User: The target is a histidine kinase/HSP90-like ATPase domain-containing protein from a Bacteroidota bacterium.

Target sequence: MLFFSYFDSLMENREAIIDFEGSISFETMERLLNQLKSAWQFNALRKPVRKRVYGTVVESIDNIFKYATPYKDTNRELQRHPQIQVKEQEGRFIVSAGNLILKDQVDDLKYKLNRINKMDDQALKSLYEEVINREASDEDRGAGLGLITMAMRTDENIRYEFESAGPVHSYFTMHITIKE

Starting minibinder: DDDDDDVDEFEKFLKKNAKNLPDDVKEKFKKVLKKYKKERKKVKKSGDPEEYEKLKKEMMREVIRLKAINFDQQY

Predicted structure:
Amino acid sequence: MLFFSYFDSLMENREAIIDFEGSISFETMERLLNQLKSAWQFNALRKPVRKRVYGTVVESIDNIFKYATPYKDTNRELQRHPQIQVKEQEGRFIVSAGNLILKDQVDDLKYKLNRINKMDDQALKSLYEEVINREASDEDRGAGLGLITMAMRTDENIRYEFESAGPVHSYFTMHITIKE
Amino acid sequence: DDDDDDVDEFEKFLKKNAKNLPDDVKEKFKKVLKKYKKERKKVKKSGDPEEYEKLKKEMMREVIRLKAINFDQQY
Repeated sequence: MLFFSYFDSLMENREAIIDFEGSISFETMERLLNQLKSAWQFNALRKPVRKRVYGTVVESIDNIFKYATPYKDTNRELQRHPQIQVKEQEGRFIVSAGNLILKDQVDDLKYKLNRINKMDDQALKSLYEEVINREASDEDRGAGLGLITMAMRTDENIRYEFESAGPVHSYFTMHITIKE
Repeated sequence: DDDDDDVDEFEKFLKKNAKNLPDDVKEKFKKVLKKYKKERKKVKKSGDPEEYEKLKKEMMREVIRLKAINFDQQY
């Protein structure tokens, strides 16, 4: 196992396009997106696949801001920063993102993700159209639409994890796989 | 002036990223920027850190939307 783990580490270094942990400012976001656009692995993709990868990264960053903990709950209990990672691995791009959420949000997110993972392409398209028509009336809408959009981009079920991060927070991680 | 570094950074970023967009989209972002400048002054006067973080999140999400639009224009 030690040799296998060492070998995996070497391969992952070669495959990591973005591997960032920290607060995301305007400047950092621009650097990450430019880093993606400059990567030879990204530029080797067919145009439709490039759009899906880029859109997934943009949506992942948006989700980090959407679910960010209110100022009053900042950093005093926990120092878990947002994370975003893009890896290319044997014909797959894997976009991974993580951030703190309130534990109150966990059951709702589990429900939505499990539901979306069971939908085929036609069901996802129908749900997208239903939600976008409803959300034209504004308010508090993006949470549903963002997950649906990611489900439409992924080539495999969205993988996700929740890890307790103190009495009121959980660390939420999501993985989106896009085949080249 | 120094107190508005976050708004200045946002404005600079929007101008840079909006330069290749249609004029009507540029005008929408100019209106958004004007709104956020006004709200930033109000939040600064109140001193409410939660309102400041909410405003920063809204500004960042507008930038994200602009990046998505700009990328789609290339393809």

Reply: Every structure and outcome here reflects how a prediction model sees the interface, not a laboratory measurement.

User: What does Phe71Glu do in the binder's third helix?

Reply: The mutant is inferior to the starting design by the score. Phe71 rests against the target's Lys37, Phe42, Lys51 and Tyr54, whereas with glutamate the binder cannot be placed reliably. The ring probably suits these aromatic groups and lysine stems.

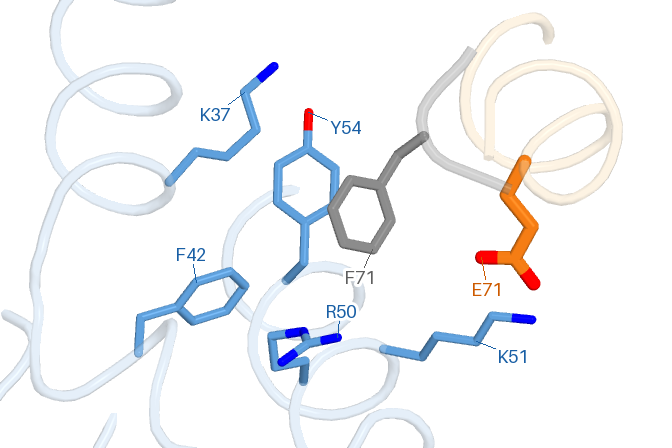
Phe71Glu is overlaid on the earlier pose, with the old side chain gray, the new one orange, and target residues, including Phe42 and Tyr54, blue. Dashes in these pictures mark polar contacts in a single prediction; only those that persist from model to model count as bonds in the text.

User: And Glu53Phe, earlier in that helix?

Reply: It is far superior by the score and becomes the current lead. Glu53 has no stable partner, but phenylalanine lies against Ala68, Thr69 and Pro70 in a target loop, likely burying nonpolar surface. Binder Lys57 also gains a hydrogen bond to the backbone of target Lys66.

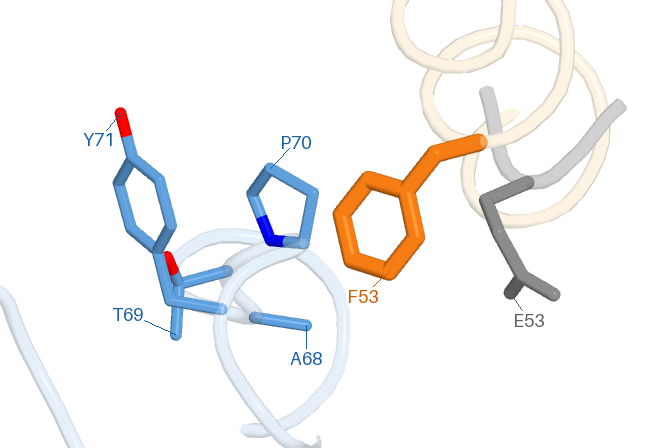
Glu53Phe is shown with target Ala68, Thr69 and Pro70.

User: What about adding Phe10Trp, Arg61Lys and Phe71Met together?

Reply: By the score, this mutant is far inferior. In the current lead, Phe10 in the first helix touches target Phe26, Arg61 forms a salt bridge with target Asp62, and Phe71 occupies its aromatic patch. The mutant has no dependable binding mode, and no single mutation can be blamed.

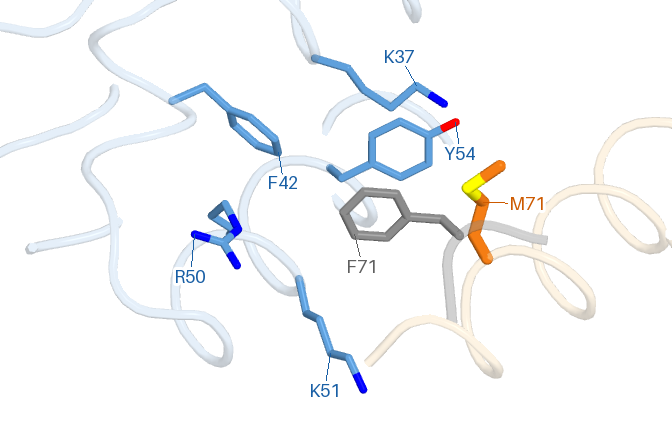
Phe71Met is overlaid on the earlier pose near target Lys37, Phe42 and Tyr54.

User: How does Lys54Gly with Arg61Tyr fare?

Reply: The pair is far inferior by the score. Binder Lys54 has no lasting contact, while Arg61 meets target Asp62, Phe65 and Lys66. The mutant's placement is uncertain, perhaps because tyrosine forfeits the salt bridge, glycine loosens the helix, or both.

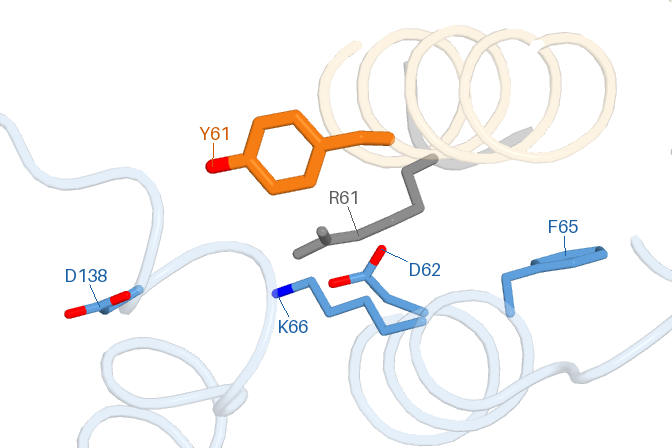
Arg61Tyr appears with target Asp62, Phe65 and Lys66.

User: What does Phe71Glu do now that the binder carries Phe53?

Reply: It is far inferior to the current lead by the score. Glutamate forms a salt bridge with target Lys37 and still touches Tyr54, but loses Phe42, Arg50 and Lys51. A charge pair apparently cannot replace the ring's broad coverage.

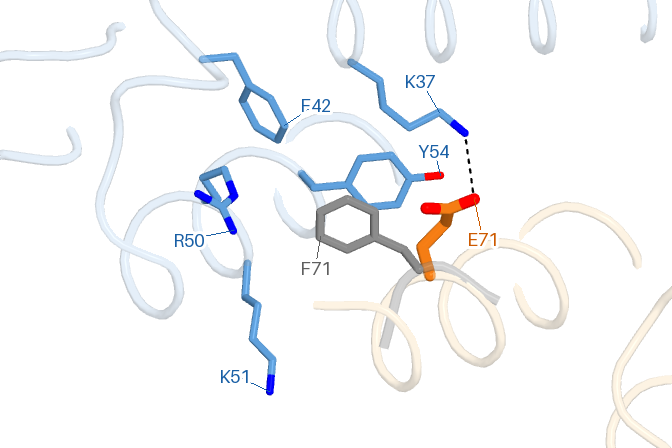
Phe71Glu is drawn among target Lys37, Phe42, Arg50, Lys51 and Tyr54.

User: And Phe53Leu?

Reply: Leucine is inferior by the score, so Phe53 stays. It keeps target Pro70 but gives up Ala68 and Thr69, suggesting that the ring's size and shape matter beyond hydrophobicity.

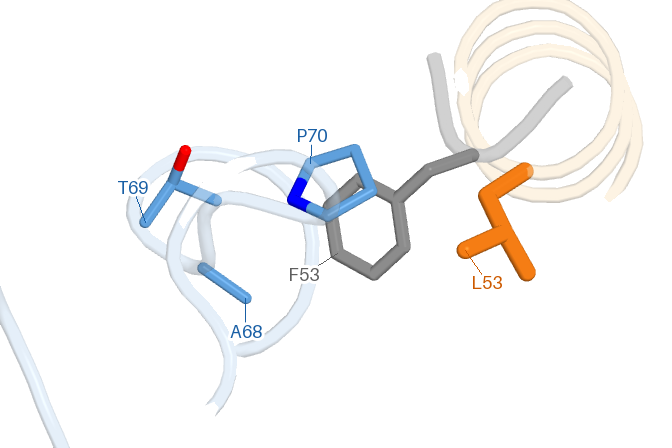
Phe53Leu sits beside target Ala68, Thr69 and Pro70.

User: What happens with Ile64Val, Arg65His and Ala68Glu in the third helix?

Reply: Superior by the score, this mutant becomes the current lead. Val64 keeps isoleucine's target partners: Met29, Val58, Ile61, Asp62 and Phe65. His65 hydrogen-bonds to target Asp62, where arginine has no steady contact. Binder Ala68 only grazes target Val58, whereas Glu68 rests on Gly55 and Val58 and forms a salt bridge with Arg153, despite the target's nearby Glu59. The new polar contacts may explain the gain, but their contributions are not separated.

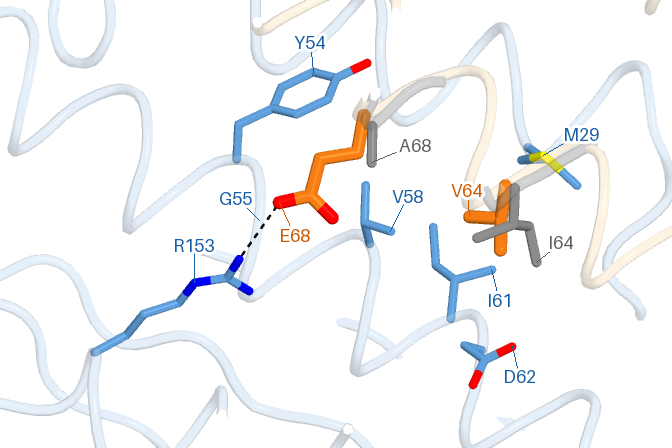
Ile64Val and Ala68Glu are shown with target residues including Met29, Val58 and Arg153.

User: What about Asp6Glu, Phe10Glu and Tyr75Phe?

Reply: The mutant is about level by the score and is not kept. Position 6 loses its faint touch on target Phe26, while Glu10 still reaches that ring. At the binder's tip, Phe75 retains target Lys47 and Arg50 but loses Lys51 and a backbone hydrogen bond to Lys47. Binder Leu14 replaces Glu9 against Phe26, and binder Lys16 loses its salt bridge to target Glu30. The contacts do not explain why these losses cost so little.

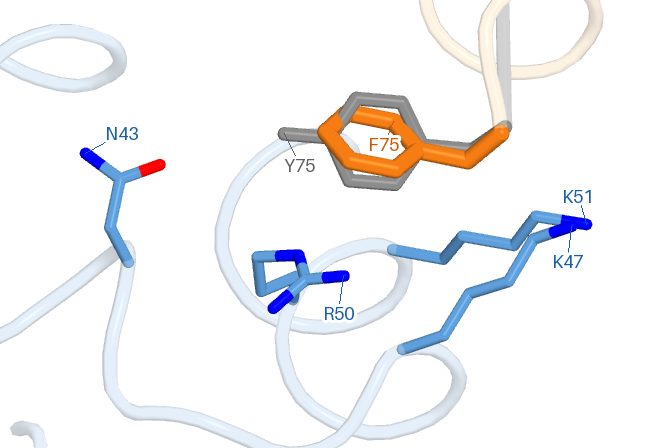
Tyr75Phe appears near target Lys47, Arg50 and Lys51.

User: And Asp72Tyr, late in the third helix?

Reply: By the score it is essentially unchanged, so the current lead stands. Aspartate only brushes target Lys51, while tyrosine leans on it and hydrogen-bonds to its backbone and to Arg153. Binder Lys67 gains packing against target Phe26 and Glu30, but the Lys16 salt bridge disappears. Extra contacts need not improve predicted binding.

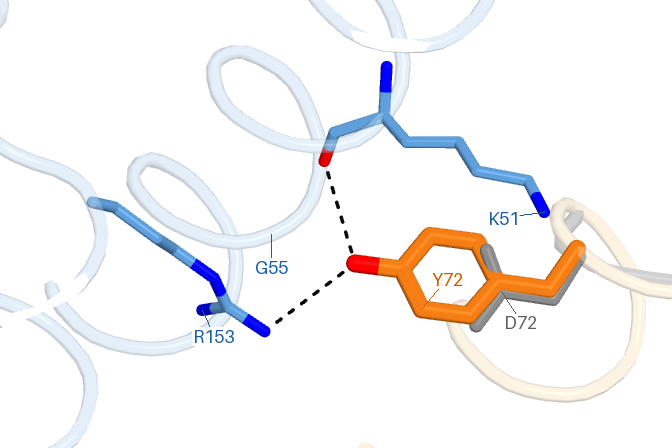
Asp72Tyr is drawn with target Lys51, Gly55 and Arg153.

User: What does Arg61Glu do?

Reply: It is far inferior by the score. Arginine pairs with target Asp62 and lies along Phe65 and Lys66; glutamate leaves no convincing docked arrangement. Repulsion from Asp62 is a plausible cause.

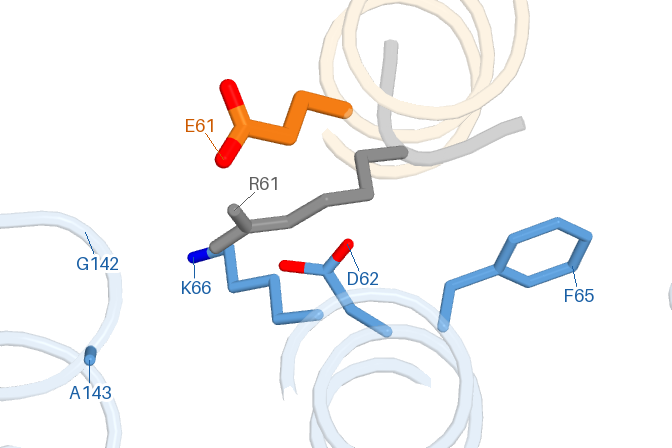
Arg61Glu is shown beside target Asp62, Phe65 and Lys66.

User: How about Glu68Thr?

Reply: Threonine is far inferior by the score. It loses the salt bridge to target Arg153 and merely skims Tyr54 and Val58. Binder Val64 also loses target Ile61, and His65 loses Asp62, so Glu68 may help seat this whole stretch of helix.

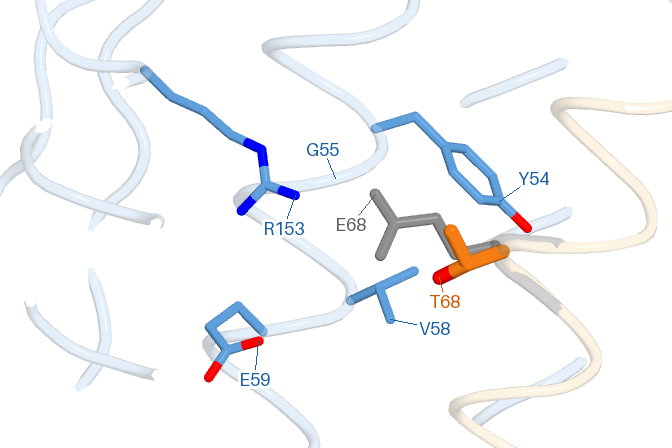
Glu68Thr appears with target Tyr54, Val58 and Arg153.

User: What comes of Lys16Phe, Met59Leu and Lys67Arg?

Reply: Together they are far inferior by the score. In the current lead, both lysines form salt bridges with target Glu30, Lys67 also touches Leu33, and Met59 grazes Phe26. The mutant cannot be positioned with confidence. Other mutants lose the Lys16 bridge without penalty, so that loss alone seems an unlikely cause.

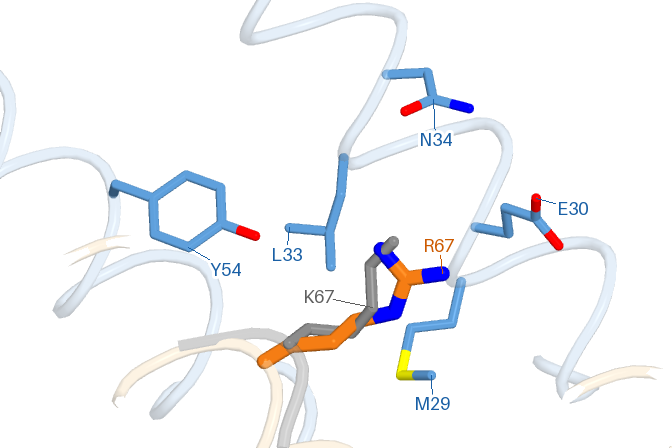
Lys67Arg is drawn near target Met29, Glu30 and Leu33.

User: And Phe10Ala?

Reply: This mutant is superior by the score and becomes the current lead. Alanine still touches target Phe26, while binder Asp6 now meets Ser25 and Phe26 and hydrogen-bonds to the latter's backbone. The Lys16 bridge is lost. A smaller side chain may let the first helix settle closer here.

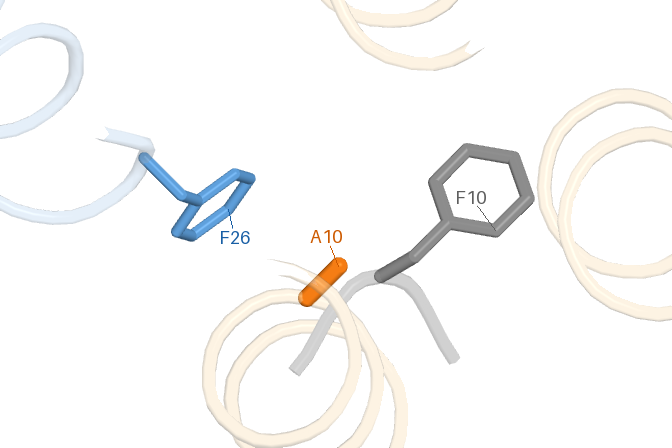
Phe10Ala is shown with target Phe26.

User: What about Glu9Asn with Lys57Gln?

Reply: The pair is superior by the score, and both join the current lead. Asn9 keeps target Phe26 and adds Glu27, possibly because removing a negative charge eases the approach. Gln57 keeps target Phe65 and trades hydrogen bonds to the Lys66 and Ala68 backbone for packing against Ala68. Either mutation could be responsible.

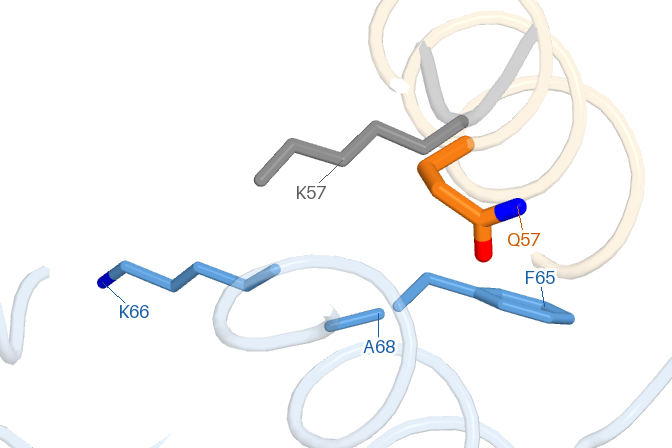
Lys57Gln appears beside target Phe65, Lys66 and Ala68.

User: And Met60Leu, in the third helix?

Reply: It is roughly equal by the score, so Met60 stays. Both side chains contact target Phe26, Met29 and Phe65, and binder Lys67 additionally reaches Phe26 in the mutant. This hydrophobic patch seems to accept either residue.

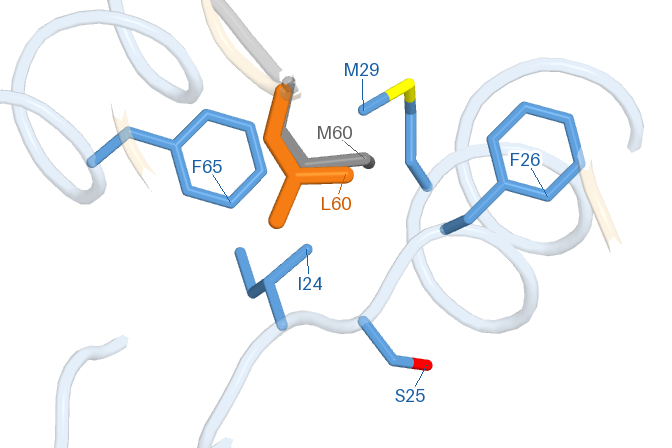
Met60Leu is drawn among target Phe26, Met29 and Phe65.

User: Which design is best overall?

Reply: The current lead, far superior to the start by the score, carries Glu9Asn, Phe10Ala, Glu53Phe, Lys57Gln, Ile64Val, Arg65His and Ala68Glu.

Its sequence: DDDDDDVDNAEKFLKKNAKNLPDDVKEKFKKVLKKYKKERKKVKKSGDPEEYFKLKQEMMREVVHLKEINFDQQY

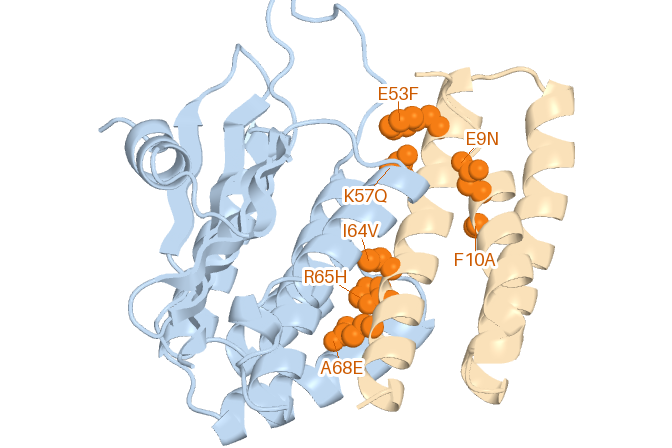
The whole complex shows the target in pale blue, the binder in pale orange, and side chains changed from the start as orange spheres.

User: What does this target want from a binder?

Reply: The predictions favor a third helix with aromatic rings at 53, against the target loop around Pro70, and at 71, against target Phe42 and Tyr54. Between them, nonpolar residues at 60, 63 and 64 cover the target patch around Met29. They also favor arginine at 61 facing target Asp62, glutamate at 68 facing target Arg153, and a small residue at 10 beside target Phe26. Binder Asn9, Gln57, Val64 and His65 have support only in combination.

The predictions argue against acidic residues at 61 or 71, leucine at 53 and threonine at 68. Every mutant replacing Arg61 is far inferior by the score, although only glutamate is examined alone.